Antibody Fv variants against an HTH arsR-type domain-containing protein

Target, an HTH arsR-type domain-containing protein: MENDYKALTNSAELLKVLAHPVRLCIVRGLLDNGGCNVTFMQNCLDMPQSTISQHLQKLRSVGIIEGERNGLEINYRVVNNKVEKIIKALEI

Starting antibody Fv: VH: QVQLVQSGAEVKKPGASVKVSCKAFGYTFTSSMIHWVRQAPGQGLEWVGWIKAKSGKTNYAQKFQGRVTMTRDTSISTAYMELSRLRSDDTAVYYCARAPNMKFWLDIWGQGTMVTVSS VL: DIQMTQSPSSVSASVGDRVTIACRASESIFYNFNWYQQRPGKAPQLLIYAASKLESGVPSRFSGSGSGTDFTLTINSLQPEDFATYYCQQAYEDPTTFGGGTKLEIK

Predicted starting complex, target first:
């Protein structure tokens, strides 16, 4: 039955993007906090802003997070309820 | 059990310095920030600053910039706050409190250290 | 700096009552908002984090709500141990700031 490995593409890309320790940490933190800004993440993770931004861009590209501008800062939140269920199932 | 235990009460003269310690038990000290918050008698809570336990990076409230130094010794899981050029309005209970990594709330607080500044 | 305006400054209530405490931020802090309880002579204790989530061990009679600028703490069916001072906190940006406190008194 050729019915649809193609239908699984979006789910596979979502899982591929989550498969990184830093991105898991960010997503878990955003879920726990109800959102936060980049400055907070930099202080918590001890990483350059450019590195944080690259991870955030990957998470955004597959619809896991969204940003809302608040002045000069952007507040990010998890917007995918399947991701919330995945993080819960990982028990981390 | 997870707890923060602070050094004992201090009585100081104006112009002196005080150094308060905050020892962590029951968790990985380097996985957190330690915040310092003070409370003058009968008053509310005032943030002094934080220190990242792992890196030693700090951020201080502007009011205390130049008078406060926060340090830590990871080998004994202890954070320190030193406040110099003490004034009578520095009289307060000084709390240390833990913010776990990637969390913005203060989930564990020390018992507080009363610092009294009087002539 | 973000100012947190807490009201009322004090409230008298009886065991079994429902009490609501309000806190307003001077600008949007999204959900980066916490409630603390401080009993006389004790350190503050985390009660509610991220506006509405109960800390482990906090009784279900406590609830929090709100986002953006307006937040509330509700205590259903007050118990004797609930008579304390309550502080709100914004943790959206440094300096983190606290409300002025609400003292909850018996009767």
């Amino acid at each position: 039955m050729e019915n649809d490995y193609k239908a699984l593409t979006n789910s596979a890309e979502l899982l591929k993007v989550l498969a990184h320790p830093v991105r898991l940490c960010i997503v878990r933190g955003l879920l726990d906090n109800g959102g936060c800004n980049v400055t907070f993440m930099q202080n918590c993770l001890d990483m350059p802003q450019s590195t944080i931004s690259q991870h955030l861009q990957k998470l955004r590209s597959v619809g896991i997070i969204e940003g809302e501008r608040n002045g000069l800062e952007i507040n990010y939140r998890v917007v995918n309820n399947k991701v919330e269920k995945i993080i819960k199932a990982l028990e981390i | 059990q997870v707890q923060l235990v602070q050094s004992g009460a201090e009585v100081k003269k104006p112009g002196a310095s005080v150094k308060v310690s905050c020892k962590a038990f029951g968790y990985t000290f380097t996985s957190s920030m330690i915040h310092w918050v003070r409370q003058a008698p009968g008053q509310g809570l005032e943030w002094v600053g934080w220190i990242k336990a792992k890196s030693g990076k700090t951020n201080y409230a502007q009011k205390f910039q130049g008078r406060v130094t926060m340090t830590r010794d990871t080998s004994i899981s202890t954070a320190y706050m030193e406040l110099s050029r003490l004034r009578s309005d520095d009289t307060a209970v000084y709390y240390c409190a833990r913010a776990p990594n990637m969390k913005f709330w203060l989930d564990i607080w020390g018992q507080g250290t009363m610092v009294t500044v009087s002539s | 700096d973000i100012q947190m305006t807490q009201s009322p400054s004090s409230v008298s209530a009886s065991v079994g009552d429902r009490v609501t405490i309000a806190c307003r931020a001077s600008e949007s802090i999204f959900y980066n908002f916490n409630w603390y309880q401080q009993r006389p002579g004790k350190a503050p204790q985390l009660l509610i984090y991220a506006a509405s989530k109960l800390e482990s061990g906090v009784p279900s009679r406590f609830s929090g709500s709100g986002s953006g600028t307006d937040f509330t703490l509700t205590i259903n069916s007050l118990q004797p141990e609930d008579f304390a001072t309550y502080y709100c906190q914004q943790a959206y940006e440094d300096p983190t700031t606290f409300g002025g406190g609400t003292k909850l008194e018996i009767k």

The site spans target Gly29 to Asp46, two helical stretches with adjoining loops, and strand residues from Glu68 to Asn75. The heavy chain mainly covers the helices, while the light chain reaches from target Leu31 across the Gly34 loop to the strands. Numbering is sequential along each chain. All structures, and the effect of every swap, are inferred from computational predictions rather than measured. Each trial alters the incumbent, the best design so far, and is compared with it.

1. Consider heavy-chain Ala99Arg, which sharply worsens predicted binding. This CDR-H3 alanine has no steady target contact, and with arginine the complex cannot be modelled reliably. A long, charged side chain may be hard to accommodate among the starting design's residues, but no contact shows why. The starting design stays.

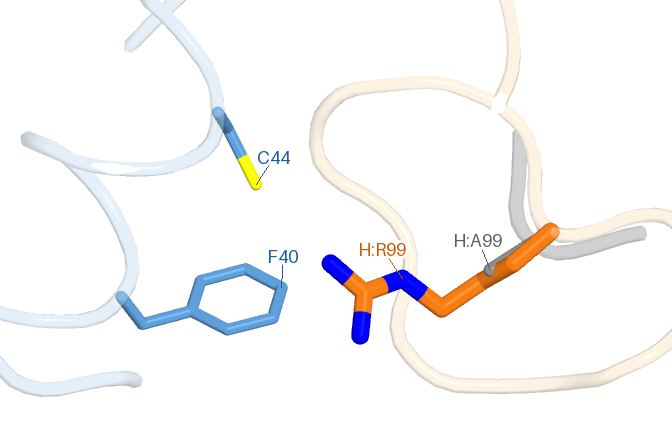
Heavy-chain Ala99Arg, with the old side chain in gray, the new one in orange, and target Phe40 and Cys44 in blue. Only one of the repeated predictions is pictured each time, with dashes for its possible hydrogen bonds; some don't hold up in repeat predictions, and the text doesn't count them.

2. The light-chain Glu93Arg swap helps predicted binding. The CDR-L3 glutamate makes no lasting contact, whereas arginine just reaches target Glu73. Replacing a negative charge with a positive one near that acid plausibly explains the gain, which comes although heavy-chain Lys52 loses its hydrogen bond to the target Asn43 backbone. This variant becomes the incumbent.

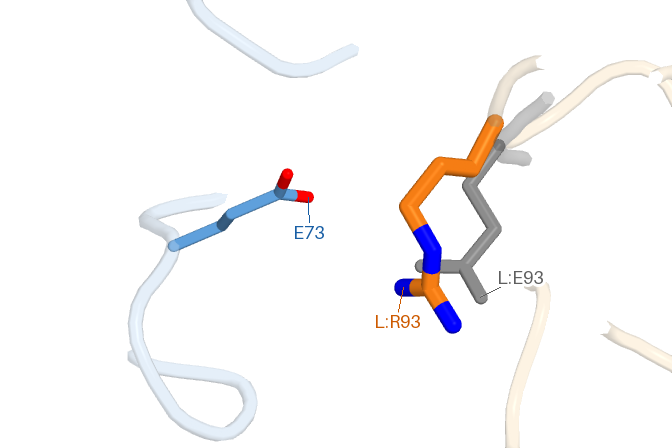
Light-chain Glu93Arg beside target Glu73.

3. For modelled binding to the target, light-chain Lys53Glu is very harmful. The CDR-L2 lysine hydrogen-bonds to the backbone of target Leu31 and Asp32, and the glutamate variant has no dependable placement. Backbone carbonyls near a helix end suit a positive donor, so an acid probably meets repulsion there. Lysine is kept.

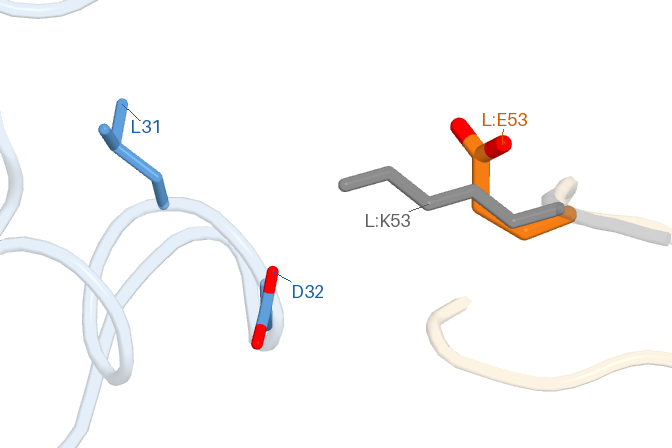
Light-chain Lys53Glu with target Leu31 and Asp32.

4. Heavy-chain Met33Phe greatly improves predicted binding. In CDR-H1, methionine rests against target Asn43, while phenylalanine covers both Asn43 and Cys44. Heavy-chain Lys52 regains its bond to the target Asn43 backbone, and heavy-chain Asn101 now packs against target Cys44 and bonds to its backbone. Heavy-chain Ser55 loses a hydrogen bond to target Asp46, and heavy-chain Met102 leaves target Met41. The rigid ring seems to seat the neighboring loops better on this helix end, and the swap is carried forward.

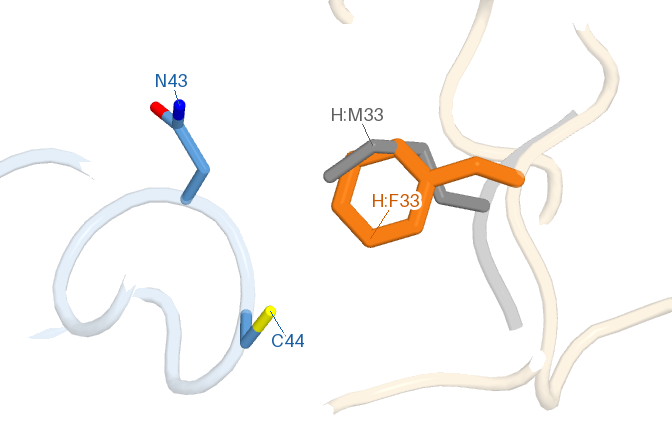
Heavy-chain Met33Phe with target Asn43 and Cys44.

5. In a word, the prediction for heavy-chain Ser55Arg is neutral. The CDR-H2 serine only grazes target Asp46, whereas arginine lies against it and forms a salt bridge. Heavy-chain Lys52 already pairs with that acid, so a second positive partner may add little. The incumbent stands.

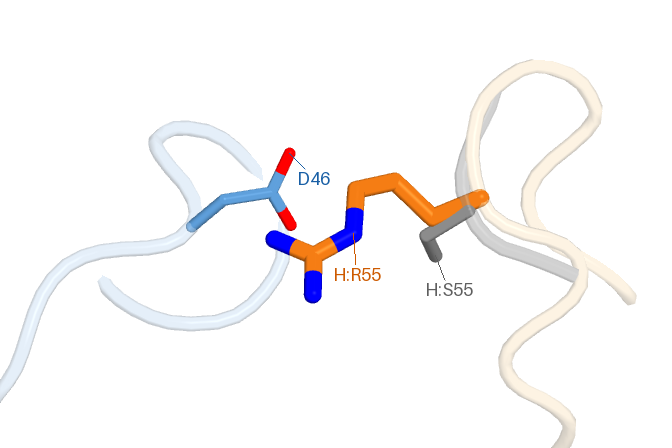
Heavy-chain Ser55Arg beside target Asp46.

6. Consider light-chain Tyr49Lys, which tends to leave predicted binding alone. This framework tyrosine brushes target Asp32, and lysine makes no steady contact despite its complementary charge. The position appears peripheral, and the swap is not kept.

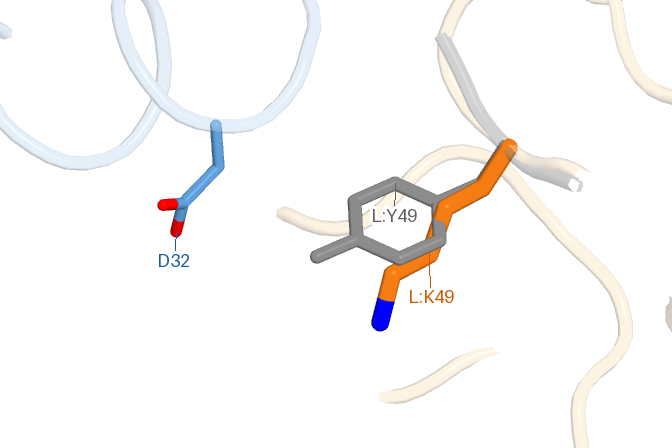
Light-chain Tyr49Lys with target Asp32.

7. The heavy-chain Phe104Ile + light-chain Phe30Lys change is about neutral for computed binding. In CDR-H3, isoleucine keeps the backbone hydrogen bond to target Asn33 and the packing against Asn33 and Phe40, but loses Cys36 and Cys44. In CDR-L1, lysine trades the ring's contacts with target Glu68, Asn70 and Asn75 for a salt bridge to Glu68. Light-chain Asp94 also leaves target Phe40. The charge pair may offset the lost packing, though neither swap is isolated, and neither is kept.

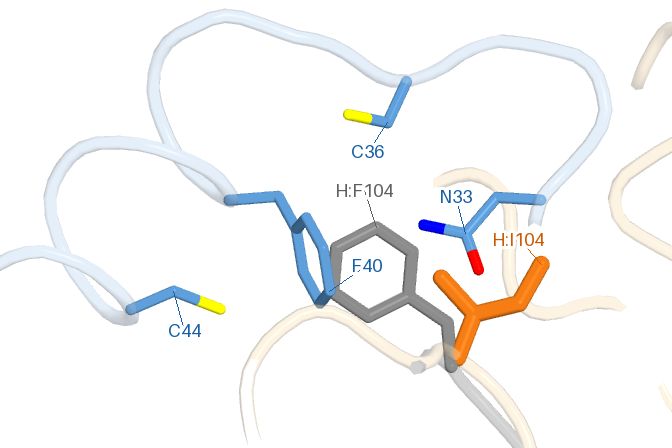
Heavy-chain Phe104Ile among target Asn33, Cys36, Phe40 and Cys44.

8. For predicted binding, heavy-chain Lys52Asn + light-chain Ala91Ser is very harmful. The CDR-H2 lysine bonds to the backbone of target Asn43 and Cys44 and forms a salt bridge with Asp46; the shorter, neutral asparagine keeps only the Asn43 bond. Light-chain position 91 skims target Phe40 either way, and heavy-chain Met102 regains target Met41. Losing the lysine is the likelier cause, but the pair leaves that unproven. Both swaps are dropped.

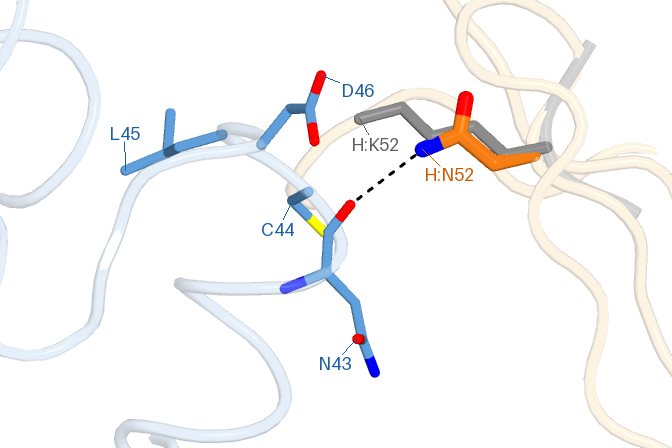
Heavy-chain Lys52Asn with target Asn43, Cys44, Leu45 and Asp46.

9. Light-chain Phe30Tyr has little effect on expected binding. Both rings lie across target Glu68, Asn70 and Asn75. The hydroxyl adds a hydrogen bond to Glu68, and light-chain Tyr92 gains packing against target Asn37. The new bond may merely replace one with water. Phenylalanine stays.

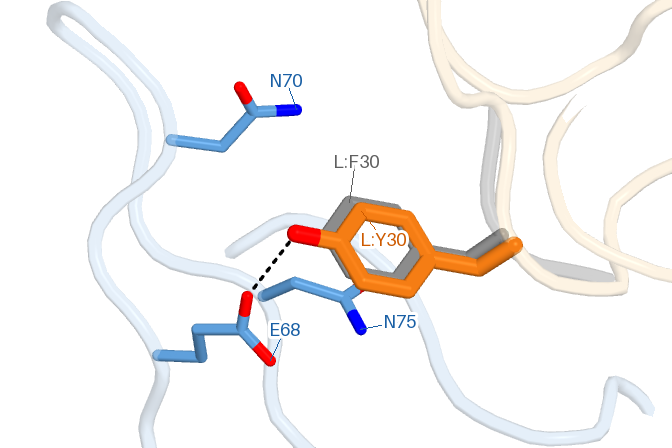
Light-chain Phe30Tyr with target Glu68, Asn70 and Asn75.

10. Summed up briefly, heavy-chain Trp105Glu is predicted to be much worse. The CDR-H3 tryptophan presses against target Asp32 and Asn33, and with glutamate no trustworthy complex emerges. Removing a broad ring and putting an acid near target Asp32 could both contribute. The incumbent is unchanged.

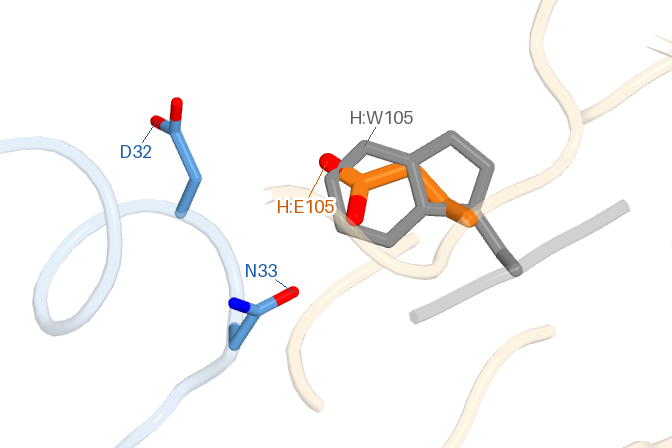
Heavy-chain Trp105Glu with target Asp32 and Asn33.

11. Consider light-chain Asn32Gln + Lys53His, which greatly worsens modelled binding. The CDR-L1 asparagine bonds to the backbone of target Asn33 and Gly35, while the longer glutamine holds only Gly35. Histidine loses both of lysine's bonds to target Leu31 and Asp32. Heavy-chain Phe104 also loses its bond to target Asn33 and its packing against Cys36 and Cys44, although light-chain Tyr92 gains packing against target Asn37. Either swap could loosen the hold on the target backbone, and neither is retained.

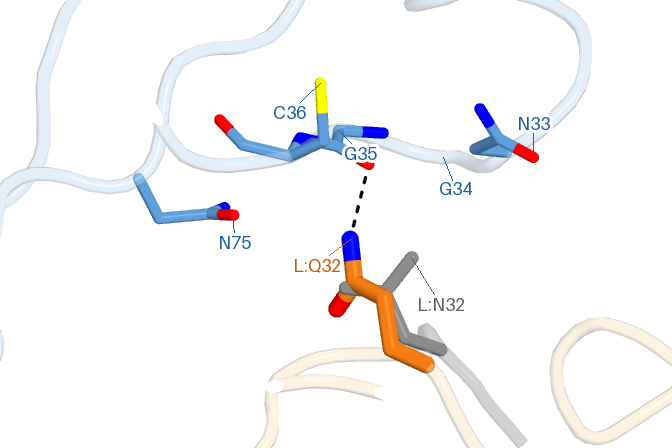
Light-chain Asn32Gln with target Asn33, Gly34, Gly35, Cys36 and Asn75.

12. The heavy-chain Phe33Ile swap badly hurts predicted binding. Phenylalanine covers target Asn43 and Cys44, whereas the isoleucine variant cannot be placed with confidence. Since methionine also packs here, greasiness alone seems insufficient: isoleucine branches near the backbone and may lack the reach. The ring stays.

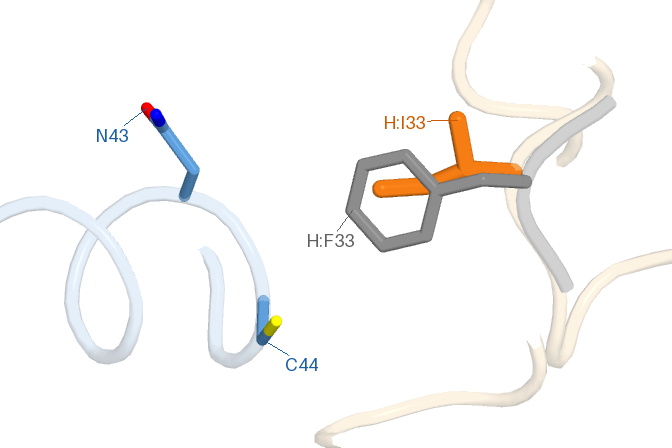
Heavy-chain Phe33Ile with target Asn43 and Cys44.

13. For computed binding, light-chain Tyr92His is harmful. Histidine keeps this CDR-L3 position's backbone bond to target Asn37 and its packing against Asn75, but loses tyrosine's hydrogen bonds to Asn70 and Glu73. Heavy-chain Phe104 sheds the same contacts as in trial 11. The smaller ring probably cannot span the distance to those polar partners, and tyrosine remains.

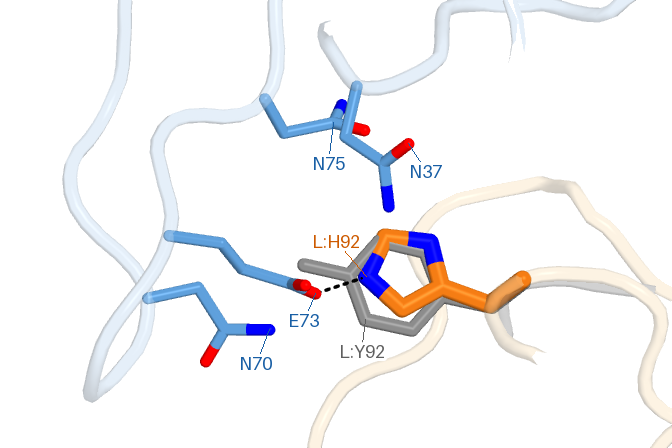
Light-chain Tyr92His among target Asn37, Asn70, Glu73 and Asn75.

14. Light-chain Asn32Phe severely weakens predicted binding. Asparagine's amide bonds to the backbone of target Asn33 and Gly35, and phenylalanine leaves the binding mode uncertain. The ring cannot make those bonds and may crowd the target loop. The swap is discarded.

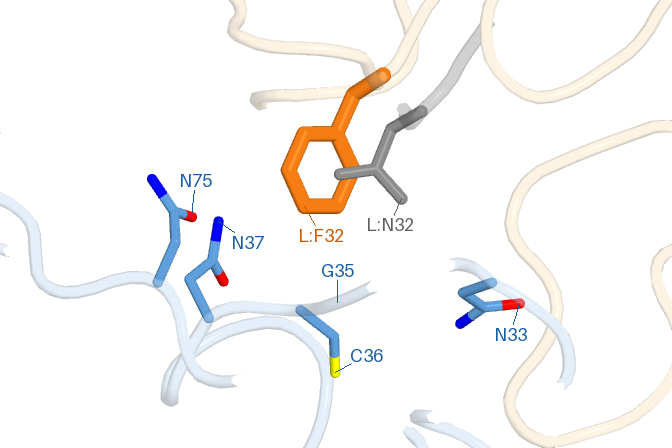
Light-chain Asn32Phe with target Asn33, Gly35, Cys36, Asn37 and Asn75.

15. The one-word forecast for light-chain Glu55Gln is neutral. Neither side chain at this CDR-L2 position steadily touches the target, which may be why removing the charge matters little. The incumbent holds.

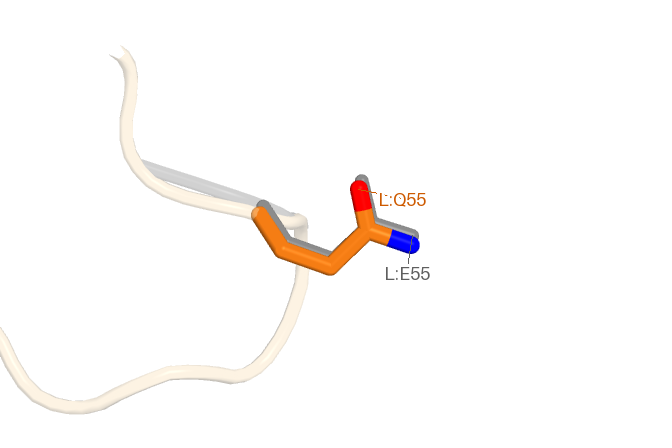
Light-chain Glu55Gln, with no target residue close enough to draw.

16. Consider light-chain Arg93Asn, which worsens expected binding. In the incumbent, arginine forms a salt bridge with target Glu73; asparagine instead hydrogen-bonds to target Asn37. Heavy-chain Phe104 again loses its bond to target Asn33 and its contacts with Cys36 and Cys44. Together with trial 2, this suggests that positive charge and reach serve better here than an acid or a short amide. Arginine stays.

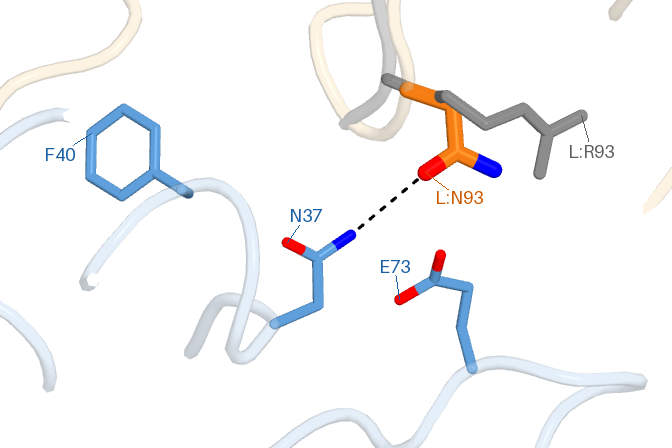
Light-chain Arg93Asn with target Asn37, Phe40 and Glu73.

17. The heavy-chain Ala99Arg + Phe104Met change helps predicted binding. Arginine lightly touches target Phe40 and Cys44, where alanine has no steady contact. Methionine keeps the backbone bond to target Asn33 and the packing against Asn33, Cys36 and Phe40, but gives up Cys44; light-chain Asp94 leaves target Phe40. Flexible methionine may make room for the arginine that fares so poorly in trial 1. However, the incumbent has also gained two swaps since then, so neither new residue can take the credit alone. Both are carried forward.

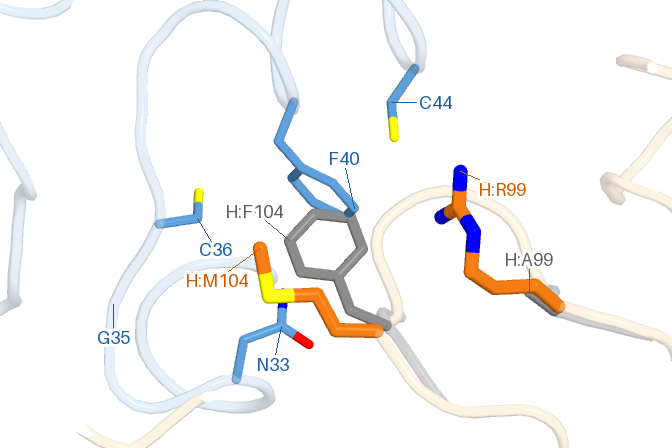
Heavy-chain Ala99Arg + Phe104Met among target Asn33, Gly35, Cys36, Phe40 and Cys44.

18. For modelled binding, light-chain Ile29Val is inconsequential. Neither CDR-L1 residue has a lasting target contact, and the slightly smaller valine presumably supports the loop about as well. Isoleucine is kept.

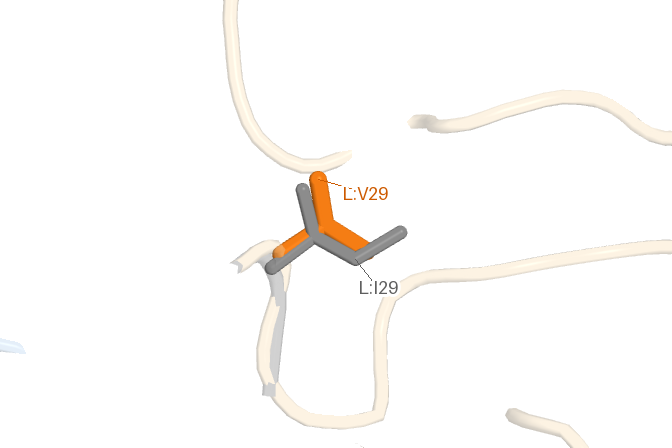
Light-chain Ile29Val, with no target residue near enough to show.

The best design is that of trial 17, which carries heavy-chain Met33Phe + Ala99Arg + Phe104Met and light-chain Glu93Arg and is predicted to bind far better than the start.

Final sequence: VH: QVQLVQSGAEVKKPGASVKVSCKAFGYTFTSSFIHWVRQAPGQGLEWVGWIKAKSGKTNYAQKFQGRVTMTRDTSISTAYMELSRLRSDDTAVYYCARRPNMKMWLDIWGQGTMVTVSS VL: DIQMTQSPSSVSASVGDRVTIACRASESIFYNFNWYQQRPGKAPQLLIYAASKLESGVPSRFSGSGSGTDFTLTINSLQPEDFATYYCQQAYRDPTTFGGGTKLEIK

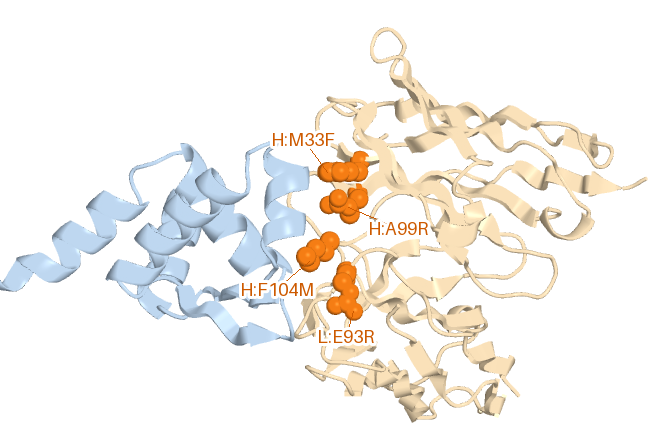
The final complex, with the target in pale blue, the binder in pale orange and side chains that differ from the start as orange spheres.

Around target Asn43 to Asp46, the predictions favor an aromatic ring at heavy-chain 33 and, judging from a paired swap, lysine at heavy-chain 52. Around target Leu31 to Gly35, they favor the broad ring of heavy-chain Trp105 and side chains that bond to the target backbone: the small amide of light-chain Asn32 and the positive amine of light-chain Lys53. On the strands, they favor light-chain Tyr92 for its hydrogen bonds and light-chain Arg93 opposite target Glu73. Near target Phe40, heavy-chain Arg99 is supported only alongside heavy-chain Met104 in the improved background.

The predictions disfavor acids at light-chain 53 and 93 or heavy-chain 105, bulk at light-chain 32, and isoleucine at heavy-chain 33. Extra polar contacts from heavy-chain 55 or light-chain 30 bring no clear computed gain, so a new bond on paper is not enough to make a better design.